Redesigning a nanobody against a Gloeocapsopsis helix-turn-helix regulator

The binder covers a mostly helical surface of a helix-turn-helix transcriptional regulator from Gloeocapsopsis, along with the loop at its C-terminus. The binder is a nanobody, a single antibody domain whose three variable loops, CDR1 to CDR3, sit on a conserved framework.

Target: MHRHHPINHEIILKSNVEQVYYVDYHKTKSNNNIHLSPREQAIAQLVAEGLPNKVIARQLQISQWTVATHLRRLFIKIGVSSRTAMIAKLLSQDLL

Starting nanobody: QVQLQESGGGLVQPGGSLRLSCSASGSTFNIRFMGWYRQALGKQRELVANITRNGFKLYIDSVKGRFTISRDNAKNMVYLQMNSLKPEDTAVYFCNAGQAIPDVPGGFEKYWGQGTQVTVSS

Residues are numbered sequentially along each chain, with no antibody numbering scheme. All structures here are computed, and every gain or loss in binding is a model's estimate, never a measurement. Each candidate changes nanobody residues in the running best, initially the starting design.

The first candidate carries Arg32→Asp in CDR1 and Phe56→Met in CDR2. Arg32 forms a salt bridge with target Asp94, packs on Leu91 and hydrogen-bonds to the Leu96 backbone, while Phe56 lies against target Val23, Gln41 and Ala42. This candidate's predicted binding is weaker than that of the running best. No reliable pose emerges, so repulsion between the new aspartate and target Asp94 is only a guess.

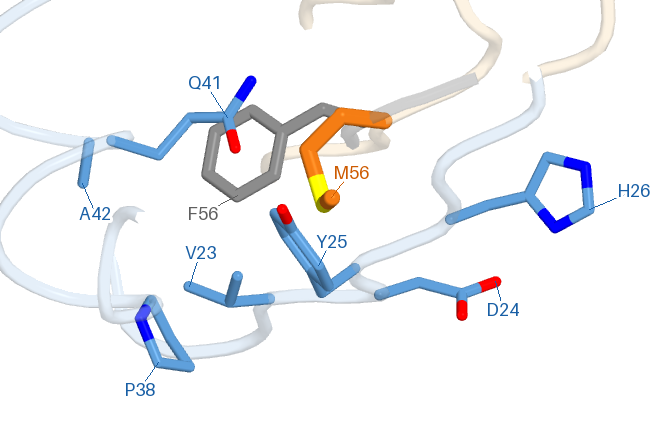
Phe56→Met overlaid on the earlier pose near target Val23, Gln41 and Ala42, with the old side chain gray, the new one orange and target residues blue. The close-ups each come from a single predicted structure, whose polar contacts are dashed; the text counts only contacts that most of the models share.

Next come Leu58→Ile in CDR2 and Phe108→Leu in CDR3. Leu58 touches target Val20, Ala42, Gln45 and Leu46, and Phe108 rests on target Ala48, Ile87 and Leu91. So changed, the nanobody is predicted to bind much more strongly, and it becomes the running best. Ile58 keeps Ala42 and Gln45, Leu108 keeps its predecessor's partners, and the pose shifts. These compact hydrophobic side chains may seat better against the helices, though neither can be credited alone.

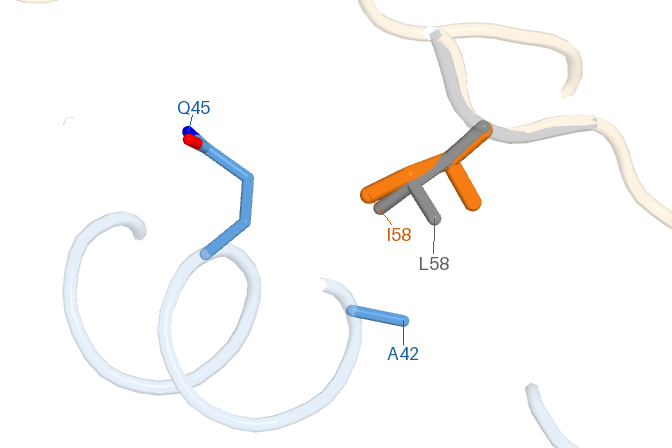
Leu58→Ile beside target Ala42 and Gln45, overlaid in the new pose.

Asn30→Lys in CDR1 is paired with Asn96→Leu in CDR3. Asn30 has no stable partner, and Asn96 only grazes target Glu49. Here the changes keep predicted binding steady, and the running best stands. In a different pose, Lys30 forms a salt bridge with Glu49 and Leu96 makes no lasting contact. A new charge pair need not bring a net gain.

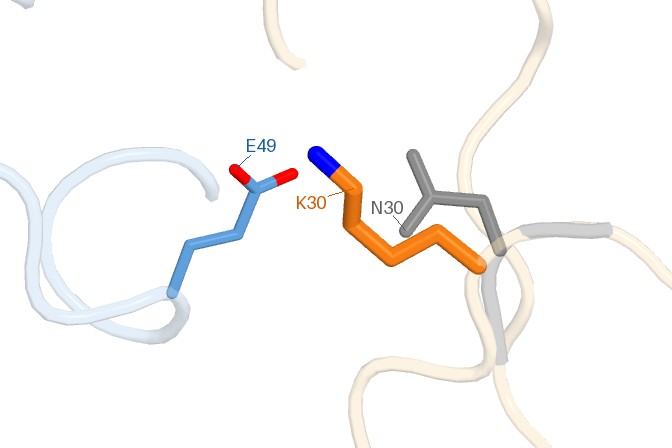
Asn30→Lys beside target Glu49, overlaid in the new pose.

The following candidate has Phe33→Ile in CDR1 and Asn54→Arg in CDR2. Phe33 packs against target Gln45, Ala48 and Glu49, and Asn54 hydrogen-bonds to the backbone of target Asp94. The pair is predicted to come out ahead and is carried forward. Ile33 only brushes the target, Arg54 lies against Asp94, and nanobody Phe56 gains a backbone hydrogen bond to target Gln45. Less bulk at 33 may permit the shifted pose, while arginine plausibly suits its acidic neighbour.

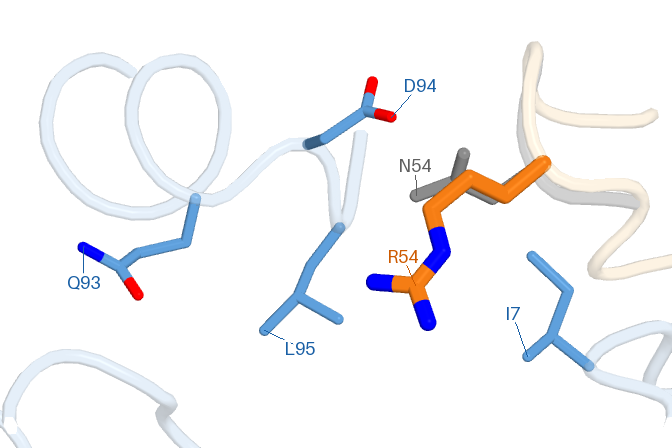
Asn54→Arg near target Gln93, Asp94 and Leu95, overlaid in the new pose.

Gly55→Tyr and Tyr59→Phe both fall in CDR2. Gly55 skims target His9, while Tyr59 packs on target Glu10 and Ile12 and pairs its backbone with Ile11 and Leu13. The changes are expected to leave binding about as it is, and are not kept. Neither new residue holds a contact, suggesting that the target's N-terminal stretch contributes little.

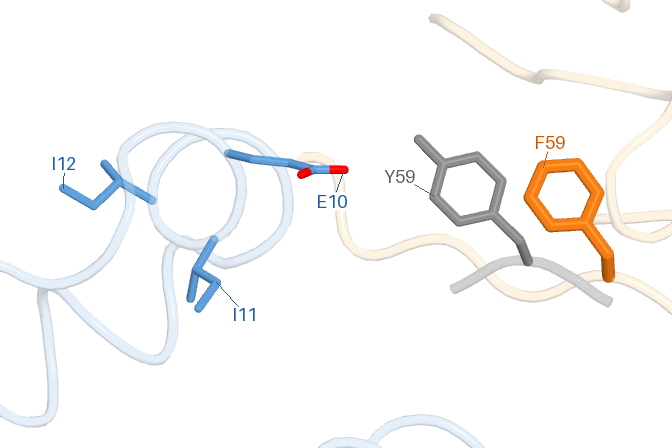
Tyr59→Phe with target Glu10, Ile11 and Ile12.

Lys57→Pro in CDR2 comes with Gly98→Leu in CDR3. Lys57 pairs its backbone with target His9 and Ile11 and touches Glu10, whereas Gly98 has no regular partner. After these changes the nanobody is predicted to bind more tightly, making this the running best. Pro57, which lacks a backbone NH to donate, makes no stable contact, but Leu98 packs on target Ala48 and Glu49. As the pose shifts, nanobody Asn96 gains a hydrogen bond to Glu49 and Arg32 loses its salt bridge. Leucine may fill space that glycine left empty, and proline may stiffen the loop.

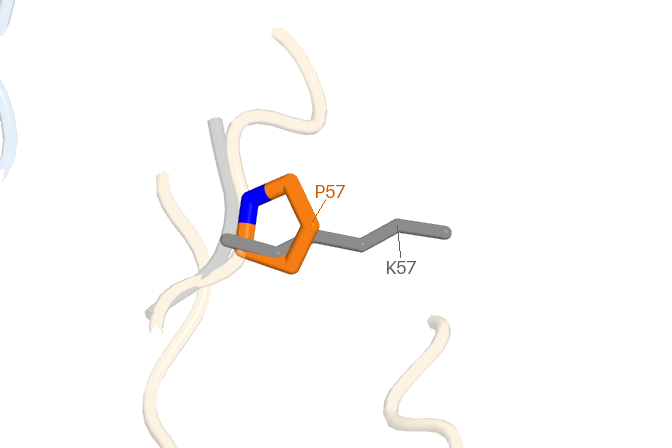
Lys57→Pro overlaid in the new pose, with no target residue close enough to draw.

Arg54→Ser is tried with Glu109→Lys in CDR3. Arg54 now holds target Asp94 through packing, a salt bridge and a backbone hydrogen bond, while Glu109 is unengaged. Modelled binding is weaker than that of the running best, which stays. Ser54 scarcely reaches Asp94 and Lys109 finds no partner, so losing arginine's reach and charge is the likelier cause.

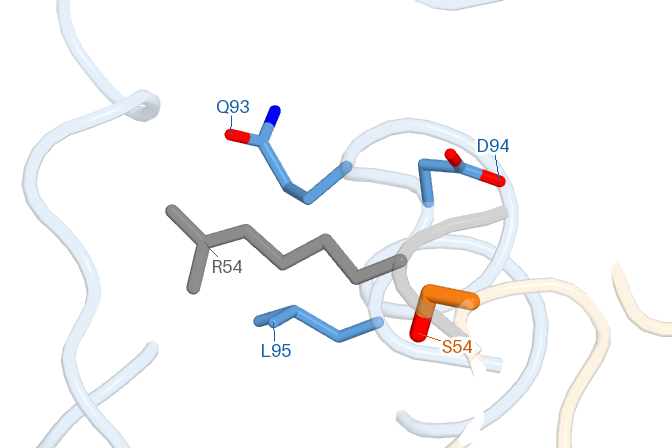
Arg54→Ser near target Gln93, Asp94 and Leu95.

Another candidate combines Arg32→Glu and Leu108→Ile. Arg32 packs on target Leu91 and Leu96 and hydrogen-bonds to their backbones, and Leu108 sits on target Ala48, Ile87 and Leu91. This nanobody is predicted to bind far less strongly and is dropped. Glu32 retains only the Leu91 packing, as a carboxylate cannot donate hydrogen bonds to backbone carbonyls. Ile108 keeps Ile87 but trades its other partners for Val20, so branching near the backbone may fit this patch poorly.

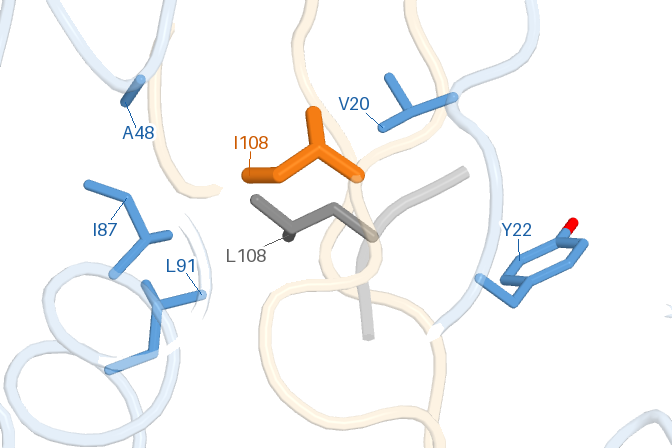
Leu108→Ile among target Val20, Ala48, Ile87 and Leu91.

Arg32→Lys is joined by Gly107→Ala in CDR3. Arg32 again starts on target Leu91 and Leu96, and Gly107 lightly touches Leu91. Here the changes lower predicted binding and are discarded. Lys32 packs on Leu91 without the backbone hydrogen bonds, and Ala107 has no steady partner. Positive charge alone seems insufficient at 32, where arginine's broad guanidinium group can serve several acceptors.

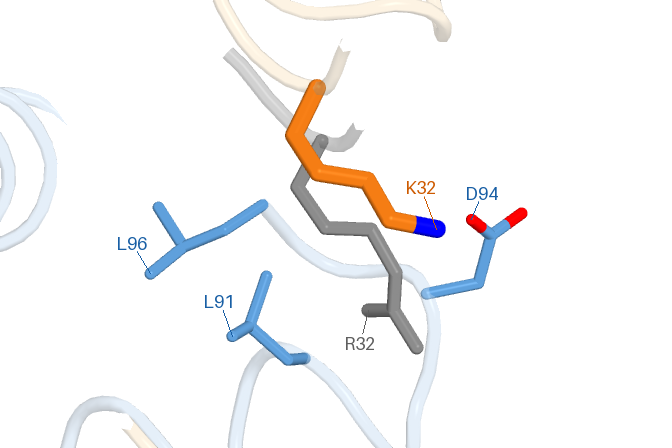
Arg32→Lys with target Leu91, Asp94 and Leu96.

Ile33→Phe and Arg54→Asn restore starting residues. Ile33 grazes target Gln45, Ala48, Glu49 and Leu96, and Arg54 grips target Asp94. The prediction puts this candidate far behind the running best. In a different pose, Phe33 packs on Ala48 and Glu49, while Asn54 leaves Asp94 and just skims Glu49. This supports the earlier pair of changes without separating their effects.

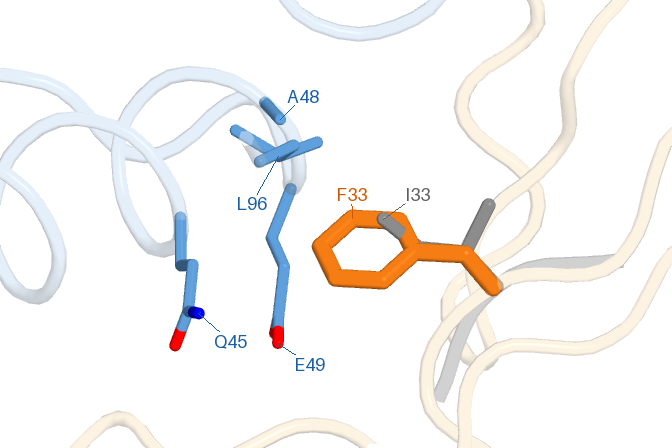
Ile33→Phe near target Gln45, Ala48, Glu49 and Leu96, overlaid in the new pose.

Val104→Met and Glu109→Asp alter CDR3 residues with no lasting target contact. They are expected to leave binding essentially unchanged, and the running best remains. The pose shifts, but neither replacement engages the target, which probably explains the tolerance.

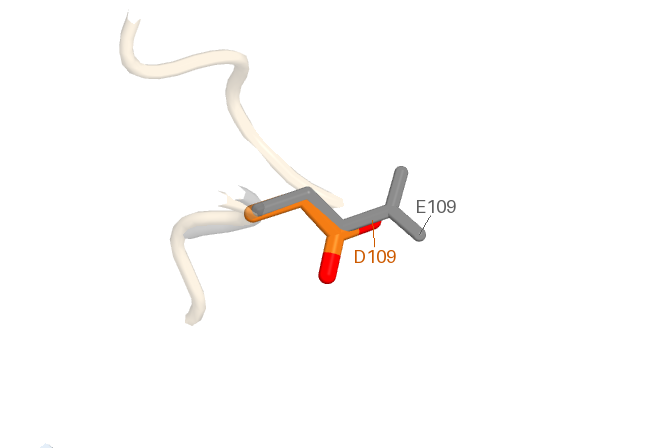
Glu109→Asp overlaid in the new pose, with no target residue within drawing range.

Also in CDR3 are Ile101→Lys and Leu108→Thr. Ile101 has no stable partner, while Leu108 covers target Ala48, Ile87 and Leu91. After these changes the nanobody is expected to bind much more loosely, so neither is kept. Lys101 stays unengaged, and Thr108 swaps the packing for a hydrogen bond to the Ala48 backbone. Nanobody Asn50 and Asn96 also lose hydrogen bonds, to target Gln45 and Glu49 respectively. A small polar side chain seems a poor cover for this greasy patch.

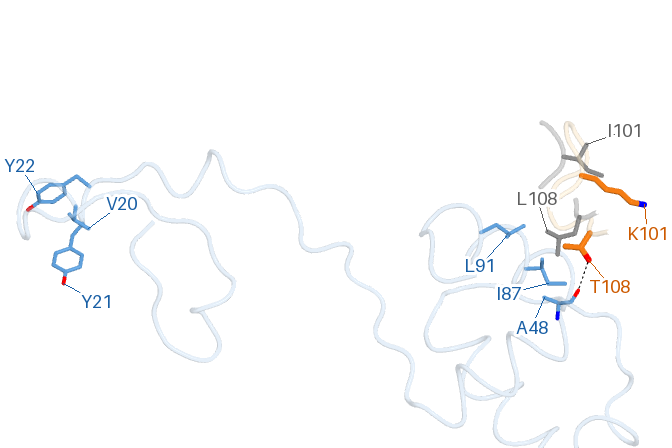
Leu108→Thr and Ile101→Lys, with target residues including Ala48, Ile87 and Leu91.

Arg53→Thr in CDR2 accompanies Lys110→Arg in CDR3. Arg53 forms a salt bridge with target Asp94, and Lys110 holds target Glu49 by packing, a salt bridge and a backbone hydrogen bond. Predicted binding is weaker than that of the running best, which is retained. Arg110 reproduces lysine's contacts, but Thr53 loses Asp94. That loss may matter even though nanobody Arg32 picks up the salt bridge, and the shifted pose also costs Asn96 its hydrogen bond to Glu49.

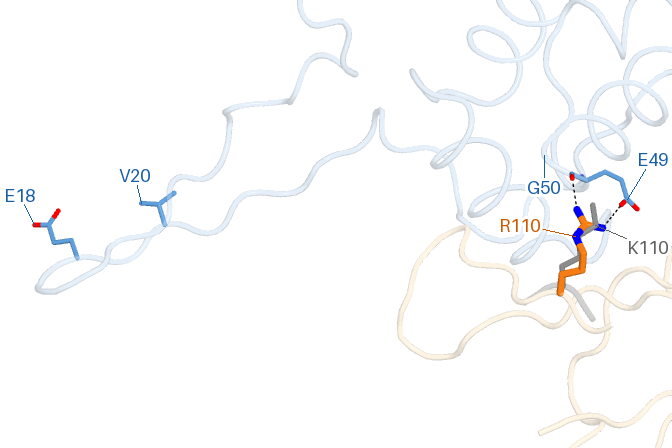
Lys110→Arg near target Glu18, Val20, Glu49 and Gly50.

Asn50→Lys in CDR2 comes with Gly107→Lys. Asn50 hydrogen-bonds to target Gln45 and Glu49, and Gly107 brushes target Leu91. With both changes, the nanobody is predicted to bind less strongly and is set aside. It docks differently, with Lys50 at Leu91 and Asp94 and Lys107 grazing Gln45. Lysine may be too long to bridge asparagine's partners.

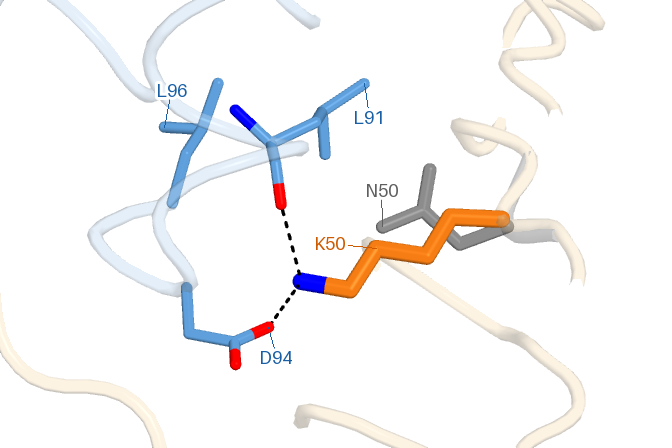
Asn50→Lys near target Leu91, Asp94 and Leu96, overlaid in the new pose.

Ile58→Tyr and Leu98→Trp introduce aromatic rings. Ile58 rests on target Ala42, Gln45 and Leu46, and Leu98 on target Ala48 and Glu49. Here the changes sharply lower predicted binding and are rejected. Tyr58 keeps only Ala42 and reaches Leu60, while Trp98 keeps its partners and adds a hydrogen bond to Glu49. Nanobody Tyr37, Phe56 and Ile60 all lose packing, so the extra bulk may disturb the surrounding fit.

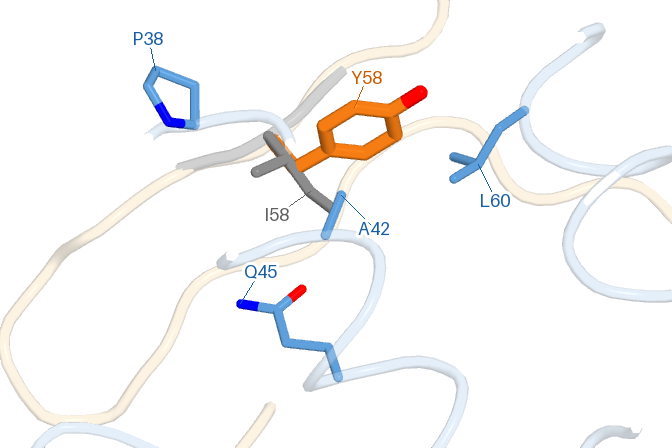
Ile58→Tyr near target Ala42, Gln45 and Leu60, overlaid in the new pose.

Asn96→His is paired with Gly107→Asn. Asn96 hydrogen-bonds to target Glu49, and Gly107 has only its light touch on target Leu91. This candidate is predicted to come out roughly level, so the running best holds. His96 preserves the hydrogen bond, Asn107 has no steady contact, and nanobody Lys110 loses its salt bridge. Histidine appears able to stand in as a donor.

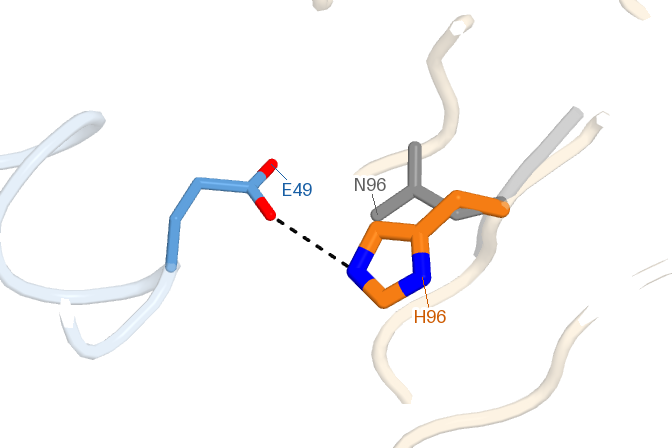
Asn96→His beside target Glu49.

Thr52→Ser in CDR2 comes with Leu108→Phe. Thr52 packs on target Gln45, and Leu108 on target Ala48, Ile87 and Leu91. The changes are expected to weaken binding and are not adopted. Ser52, a methyl group smaller, only grazes Gln41 and Gln45, while Phe108 keeps leucine's partners. The lost packing at 52 may contribute, but the contacts do not show whether the ring at 108 hurts.

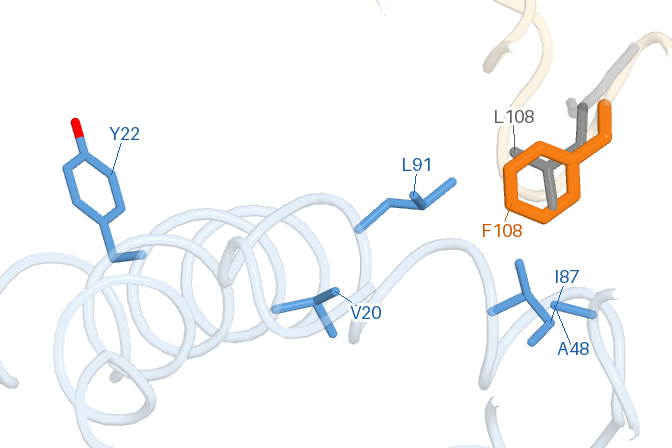
Leu108→Phe among target Val20, Ala48, Ile87 and Leu91.

The overall best design carries Phe33→Ile, Asn54→Arg, Lys57→Pro, Leu58→Ile, Gly98→Leu and Phe108→Leu. Its modelled interface is confident, and it is predicted to bind far better than the starting nanobody.

Final nanobody: QVQLQESGGGLVQPGGSLRLSCSASGSTFNIRIMGWYRQALGKQRELVANITRRGFPIYIDSVKGRFTISRDNAKNMVYLQMNSLKPEDTAVYFCNALQAIPDVPGGLEKYWGQGTQVTVSS

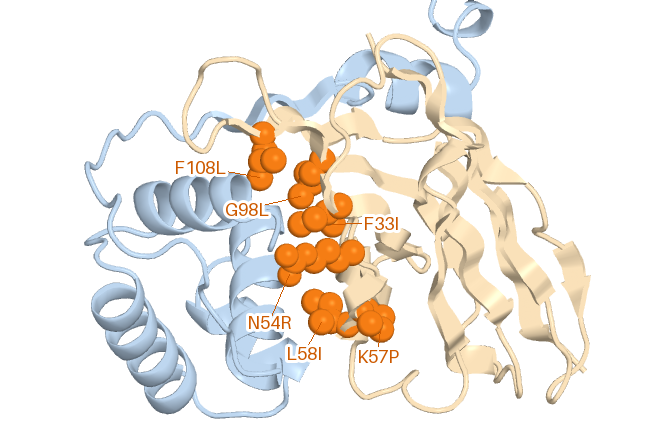
The whole final complex, with the target pale blue, the nanobody pale orange and side chains that differ from the start as orange spheres.

For this target, the predictions favor medium-sized aliphatic side chains against the helices: nanobody Leu108 on target Ala48, Ile87 and Leu91, Ile58 on Ala42, Gln45 and Leu46, and Leu98 on Ala48 and Glu49. They favor arginines at the target's C-terminal end, with nanobody Arg53 and Arg54 meeting Asp94 and Arg32 bonding to the Leu91 and Leu96 backbones. Target Glu49 is best ringed by hydrogen-bond donors, here nanobody Tyr37, Asn50, Asn96 and Lys110, with Asn50 and Thr52 also engaging target Gln45.

Because changes come in pairs, the cautions about single positions are inferences. The predictions argue against replacing those arginines, lengthening nanobody residue 50, adding aromatic bulk at 33, 58 or 98, and putting isoleucine or threonine at 108. Conservative changes at nanobody positions 104 and 109, which make no steady contact, appear to matter little.